The target is a bacterial DUF2513 domain-containing protein.

Target sequence: MQRDMDLCRKILQVIEGGNDRPHTIGVTDLGEDEAFNVTQETLNYHVKLLIQADLVNSSGTLVRGIPVVRGLTWKGHDFVESSRNQGLWEKAKQTVKEKTGGLTLELLSAALASVAKKALGIDD

Starting antibody Fv, with heavy (HC) and light (LC) chains each numbered sequentially: VH: QVQLQQSGPELVRPGVSVKISCKGSGYTFTDYYMHWVKQSHAESLEWIGVINPGKGTVNYNQKFKDKATMTVDISSSTAYLELARLTSEDSAIYYCARAIKSTYILLYWGQGTLVTVSS VL: DIVMTQTPKFLLVSAGDKVTITCKASQSIGRKLTWYQQKPGQSPKLLIYYAEVRLTGVPDRFTGSGYGTDFTFTISTVQAEDLAVYFCQQIYEDPLTFGGGTKVEIK

This is the structural model for those sequences.
């Protein structure tokens, strides 16, 4: 099963929005979510990868093999903020794909940071 | 295919009660919150409340606490909204809406049930 | 109760125009805001949740943004089929409350 970086971004945005007081305090249950238009297996695979990458906080508990999510890490919030603009997101993906032939979260994070620095007139 | 099918229009006199049904199909009925929403006119939506069919727990908008009763029948995958002691203020379209799992985000909506209270 | 103040109440625009609708919450709701579209004679349809996340299948011309109390919904290039009433709703705390709606008409 291959990583889908657009799905990763959407999952992070949903986790950010779903960390709420009135519905589920301290826990976000991602269960089956028709809004993603993917299989539950695909969704679980990507959530597990985002936890491994330290973008998503987990309680460490599994419910029916599904990780219990508690929100974003600091790094997860930074990733969402840097990728929030759709145009910058697409540009970052294109740049990484053209120069390396593949997409990783590390390369995308670096590309997003580079694009932001150029926009602000800051050289590294 | 997820579908919410509501009962047909009701024309009633003031003072009676009406019970509206909403049959869910194409999904596991007990896994998703069911909401009820009142539309008095084109630009007026009001949240009535939510029921968890799996646990049977309800949470009402205080405005509707003495007007509305939400129940479910798990065996028929049907949610009900009962409106008591109807007045002209209760004339509206009533929607059931199923949330995305474990959220209050209203993804699927019934077709609406028109309730008309005439003197 | 959290009051959602939605402006404007009415827009008459030409096809291709940009539409901007705002909702202001009476207290911070984070990103716990949804946007619905209701075409004439139809039920409301979910477009955007958590202020900015587009439901799969919703065209790219529909966007949302905001955090805290101030939220914006935009149709970048309005089309004839976008004639509808648009509603925001906060889902931060009970009772879940809607904005007053914005009727968009295309001339």
């Amino acid at each position: 099963m291959q990583r889908d970086m657009d799905l990763c971004r959407k999952i992070l945005q949903v986790i950010e929005g779903g960390n709420d007081r009135p519905h589920t305090i301290g826990v976000t249950d991602l269960g089956e979510d028709e809004a993603f238009n993917v299989t539950q297996e695909t969704l679980n695979y990507h959530v597990k990868l985002l936890i491994q990458a330290d973008l998503v906080n987990s309680s460490g508990t599994l419910v029916r093999g599904i990780p219990v999510v508690r929100g974003l890490t600091w790094k997860g919030h930074d990733f969402v903020e840097s990728s929030r603009n759709q145009g910058l997101w697409e540009k970052a993906k294109q740049t990484v794909k053209e120069k390396t032939g593949g997409l990783t979260l590390e390369l995308l994070s670096a590309a997003l940071a580079s694009v932001a620095k150029k926009a602000l007139g800051i050289d590294d | 295919q997820v579908q919410l099918q509501q009962s047909g229009p009701e024309l009633v006199r003031p003072g009676v009660s009406v019970k509206i049904s909403c049959k869910g199909s194409g999904y596991t009925f007990t896994d998703y919150y069911m909401h009820w929403v009142k539309q008095s006119h084109a630009e007026s939506l009001e949240w009535i409340g939510v029921i968890n069919p799996g646990k049977g727990t309800v949470n009402y908008n205080q405005k509707f606490k003495d007007k509305a009763t939400m129940t479910v029948d798990i065996s028929s995958s049907t949610a009900y909204l009962e409106l008591a002691r109807l007045t002209s203020e209760d004339s509206a379209i009533y929607y059931c809406a199923r949330a995305i799992k474990s959220t209050y985000i209203l993804l699927y909506w019934g077709q609406g049930t028109l309730v008309t209270v005439s003197s | 109760d959290i009051v959602m103040t939605q402006t404007p109440k009415f827009l008459l625009v030409s096809a291709g125009d940009k539409v901007t609708i705002t909702c202001k919450a009476s207290q911070s709701i984070g990103r716990k805001l949804t946007w619905y579209q209701q075409k004439p004679g139809q039920s409301p349809k979910l477009l955007i949740y958590y202020a900015e996340v587009r439901l799969t299948g919703v065209p790219d011309r529909f966007t949302g943004s905001g955090y805290g109390t101030d939220f914006t919904f935009t149709i970048s290039t309005v089309q004839a089929e976008d004639l509808a009433v648009y509603f925001c709703q906060q889902i931060y705390e009970d009772p879940l409350t809607f904005g007053g709606g914005t009727k968009v008409e295309i001339k």

All structures and outcomes here come from computation, and none is an experimental measurement.

## Step 1

LC K32E and E52P replace two charged CDR residues. LC Lys32 salt-bridges target Asp20 and hydrogen-bonds to the Gly17 and Gly18 backbone, while LC Glu52 pairs with target Arg84. The variant scores far below the starting template, with no reliable pose. Losing both bridges and putting an acid beside Asp20 could explain it.

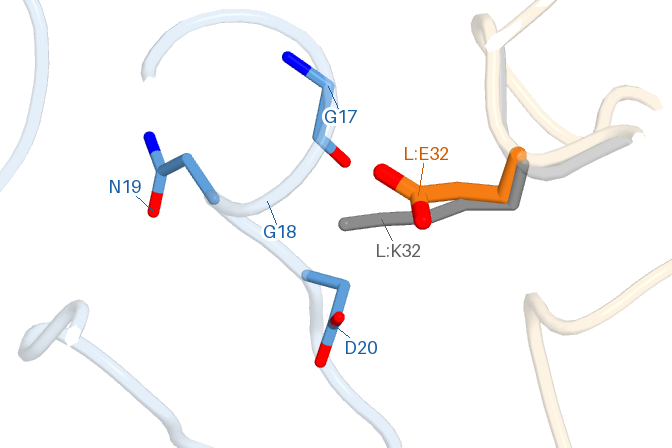
LC K32E overlaid on the template pose near Gly17, Gly18 and Asp20, with the old side chain gray, the new one orange and target residues blue. Only one of the repeated predictions is pictured each time, with dashes for its possible hydrogen bonds; the text counts only contacts that most of the models share.

## Step 2

HC I100R changes a CDR-H3 residue that grazes target Asp33 and Ala35, and LC E52L removes the partner of target Arg84. The pair scores far below the template. Its placement is uncertain, but the missing salt bridge is again a suspect.

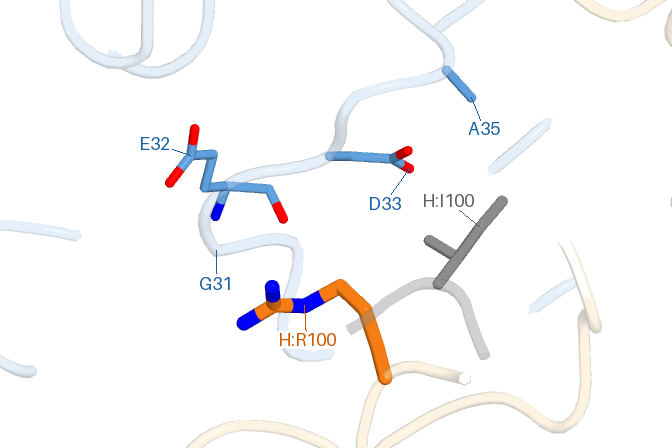
HC I100R overlaid on the template pose near target Glu32, Asp33 and Ala35.

## Step 3

HC I100Y and LC K32Y put aromatic rings at the light contact with target Ala35 and the salt bridge to Asp20. This scores far below the template. No dependable pose emerges, and either ring may be too bulky.

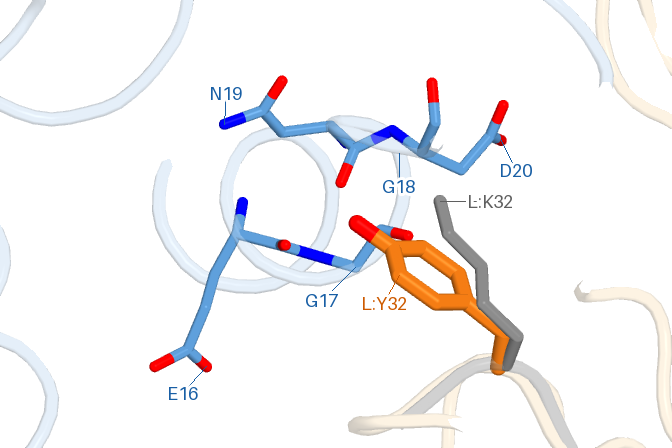
LC K32Y overlaid on the template pose near target Gly17, Gly18 and Asp20.

## Step 4

HC Y32D alters a CDR-H1 residue skimming target Glu32 and Glu34. It comes with LC I91V in CDR-L3, where the backbone hydrogen-bonds to target His23. The result scores below the template and has no trustworthy pose. Valine keeps the same backbone, so repulsion between the added acid and the glutamates seems likelier.

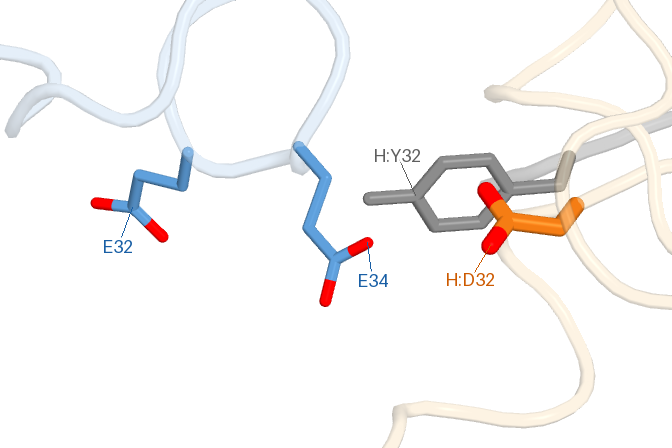
HC Y32D beside target Glu32 and Glu34.

## Step 5

LC Y49L changes a framework tyrosine resting on target Val14 and Ala35, and LC E93S shortens a CDR-L3 residue lying against Pro22. Together they score far above the template and replace it.

The pose shifts. LC Leu49 packs against target Ile25 and Phe36, while LC Ser93 makes no lasting contact. HC Ile105 and LC Tyr50 also reach Ile25, and HC Lys101 meets target Glu32, though a few contacts with Lys10, Asp20 and Ala35 go. Leucine may fit this hydrophobic patch better, and shedding an acid may suit an acidic target, but neither effect is isolated.

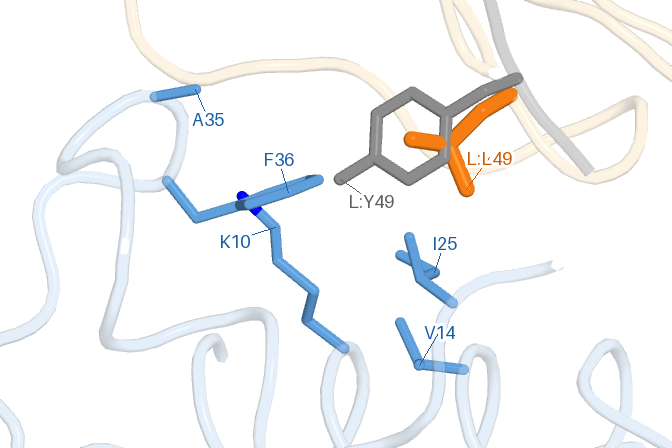
LC Y49L among target Val14, Ile25, Ala35 and Phe36.

## Step 6

LC K32Q replaces a lysine now touching target Thr24 and the Gly17 backbone. LC T56L replaces a CDR-L2 threonine that hydrogen-bonds to the backbone of target Ala35 and Phe36 and packs on Phe36 and Asn37. The variant scores level with the template, which stays. LC Gln32 keeps the Gly17 bond and LC Leu56 keeps the backbone-to-backbone bond with Ala35, so neither original side chain looks essential.

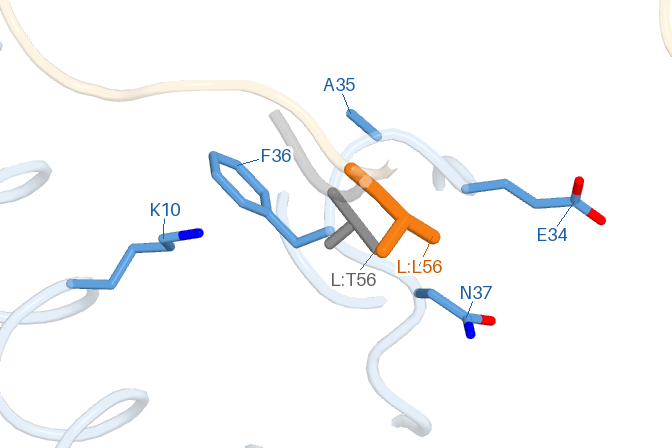
LC T56L along target Ala35, Phe36 and Asn37.

## Step 7

HC L107Q makes a CDR-H3 contact with target Asp33 and Ala35 polar, while LC E52L removes the bridge to Arg84. This scores far below the template, without a credible pose. Every loss of LC Glu52 so far has gone this way, suggesting the bridge matters, although another substitution always accompanies it.

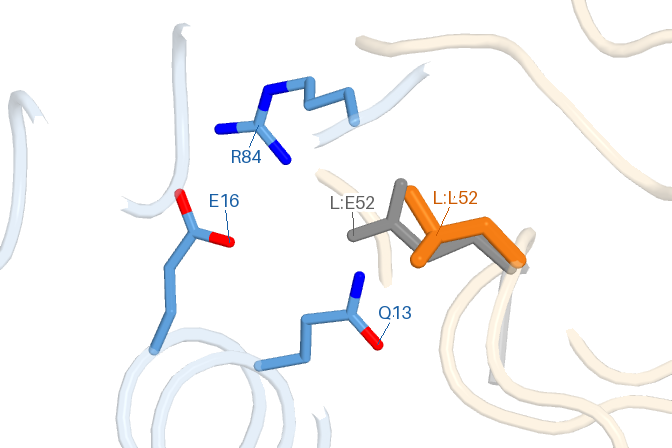
LC E52L near target Gln13, Glu16 and Arg84.

## Step 8

HC Y32E changes the tyrosine brushing target Glu32 and Asp33, and HC I105Y enlarges a CDR-H3 residue packed against Ile25. The combination scores far below the template. The model cannot place it confidently; charge repulsion and crowding at Ile25 are both plausible.

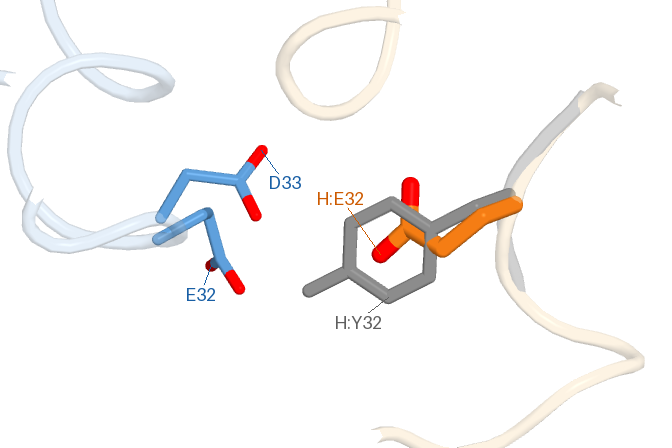
HC Y32E overlaid on the template pose beside target Glu32 and Asp33.

## Step 9

HC Y33W in CDR-H1 and S102D in CDR-H3 change two residues that only graze target His23. They score below the template. Neither new side chain holds a contact, and HC Lys101 and Ile105 lose their packing on target Glu32 and Ile25, hinting that CDR-H3 is disturbed.

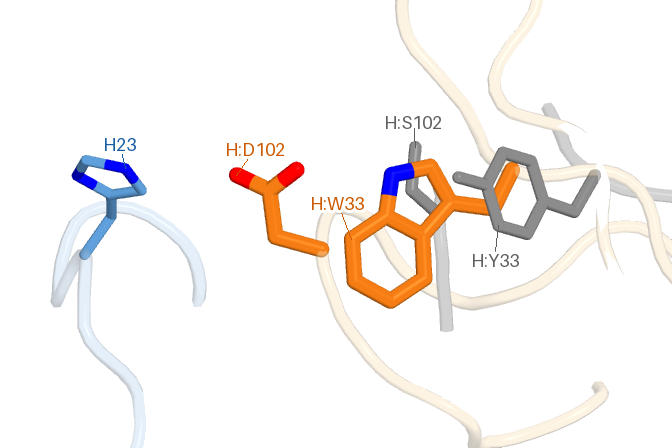
HC Y33W and S102D near target His23.

## Step 10

HC Y32H revisits the position beside target Glu32 and Asp33, and LC T56A trims the threonine along Ala35 to Asn37. This pair scores above the template and is carried forward.

HC His32 still makes only glancing contact. LC Ala56 keeps the Ala35 backbone bond and the packing, but loses the bond to Phe36. LC Glu52 gains contact with target Gln13, while HC Lys101 leaves Glu32. Histidine avoids the negative charge tried earlier, but the contacts do not clearly explain the gain.

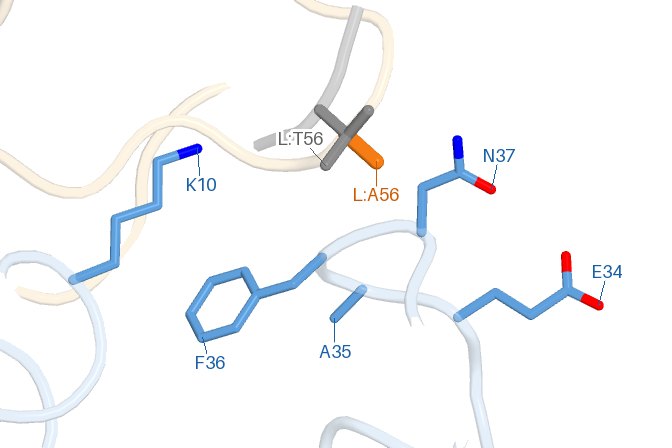
LC T56A beside target Ala35, Phe36 and Asn37.

## Step 11

HC T103Y replaces a CDR-H3 contact with target Ile25, and LC K32T shortens the lysine touching Asp20 and the Gly17 backbone. The design scores about even with the template and is not kept. In a shifted pose, both new residues pack on target Arg21, and HC Tyr103 hydrogen-bonds to it. These gains apparently only offset what is lost.

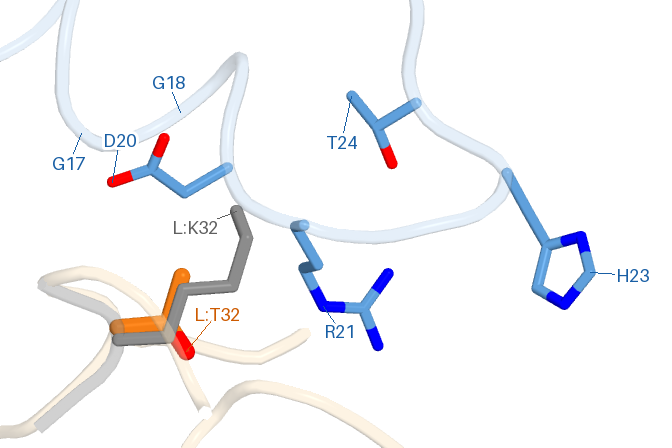
LC K32T near target Gly17, Asp20 and Arg21.

## Step 12

LC Y50T, on its own, shrinks a CDR-L2 residue covering target Val14, Gly17 and Gly18. It scores above the template and takes its place.

LC Thr50 packs only on Gly17, but its neighbors gain contacts. LC Arg31 reaches Gly17, and LC Lys32 packs on Gly18 and trades its hydrogen bond from the Gly17 backbone to that of Pro22. Glycines leave the helix backbone exposed, so removing the ring probably lets CDR-L1 settle closer.

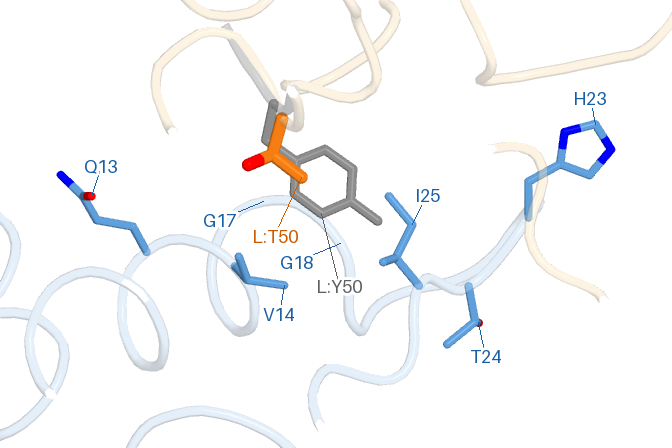
LC Y50T facing target Val14, Gly17 and Gly18.

## Step 13

HC L107F changes the leucine against target Asp33. LC Y92L changes a CDR-L3 tyrosine that packs on Pro22 and bonds to His23 through its backbone. The variant scores on a par with the template, which remains. All these contacts persist, suggesting that either kind of hydrophobic side chain serves.

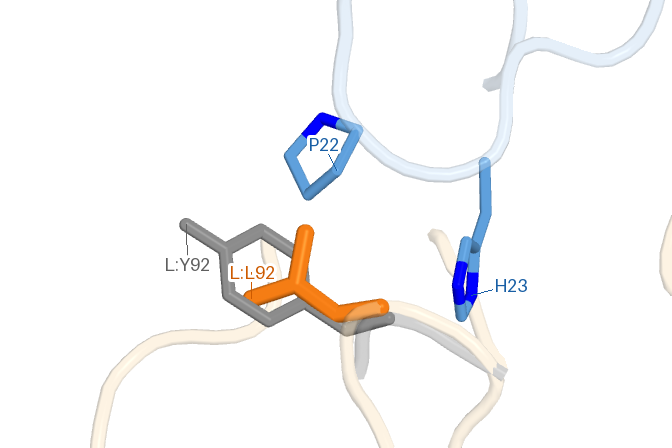
LC Y92L beside target Pro22 and His23.

## Step 14

HC Y104I replaces the CDR-H3 ring against target His23, alongside HC L107F at Asp33. This scores neither above nor below the template and is set aside. Both contacts survive and HC Phe107 adds target Ala35, but the backbone bond from LC Ile91 to His23 disappears, so the changes may cancel.

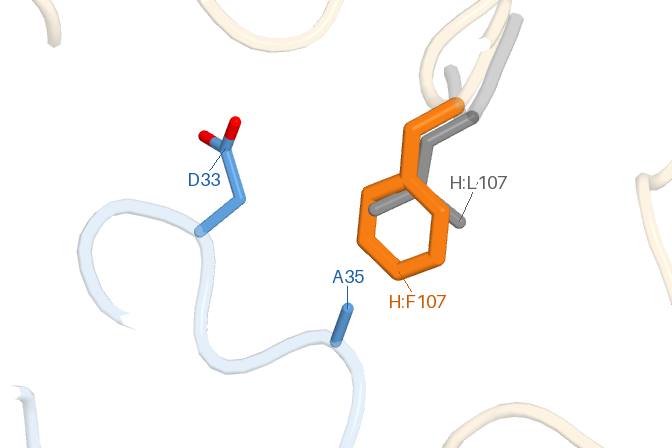
HC L107F beside target Asp33 and Ala35.

## What the predictions favor

The best design comes from step 12 and scores far above the start. It carries HC Y32H and LC Y49L, Y50T, T56A and E93S.

Final sequence: VH: QVQLQQSGPELVRPGVSVKISCKGSGYTFTDHYMHWVKQSHAESLEWIGVINPGKGTVNYNQKFKDKATMTVDISSSTAYLELARLTSEDSAIYYCARAIKSTYILLYWGQGTLVTVSS VL: DIVMTQTPKFLLVSAGDKVTITCKASQSIGRKLTWYQQKPGQSPKLLILTAEVRLAGVPDRFTGSGYGTDFTFTISTVQAEDLAVYFCQQIYSDPLTFGGGTKVEIK

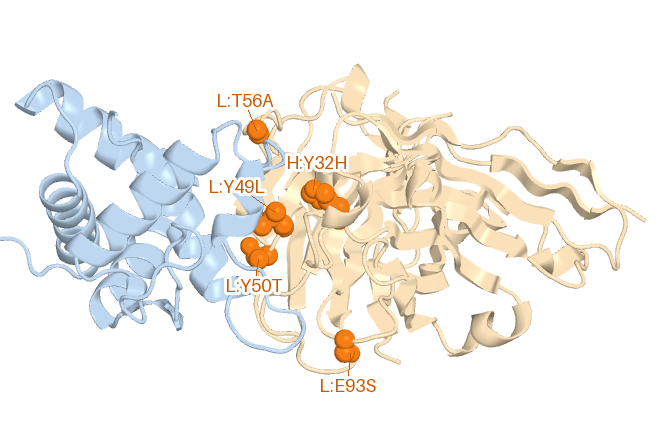
The final complex, with the target pale blue, the binder pale orange and the substituted side chains as orange spheres.

The predictions favor charge pairing across the interface: LC Glu52 with target Arg84, LC Arg31 with Glu16, and HC Arg98 and Lys101 with Asp33 and Glu32. LC Lys32 pairs with target Asp20, though glutamine and threonine appear tolerable there.

They also favor modest side chains: leucine at LC 49, threonine at LC 50 against the target's glycines, and isoleucine at HC 100 and 105 against Leu30 and Ile25. Backbone bonds help hold target His23 and Ala35, and alanine is enough at LC 56. HC 104, HC 107 and LC 92 accept aliphatic or aromatic residues.

The changes to avoid, all inferred from paired substitutions, are losing LC Glu52, placing acids at HC 32 or LC 32, adding bulk at HC 100 or 105, and making HC 107 polar.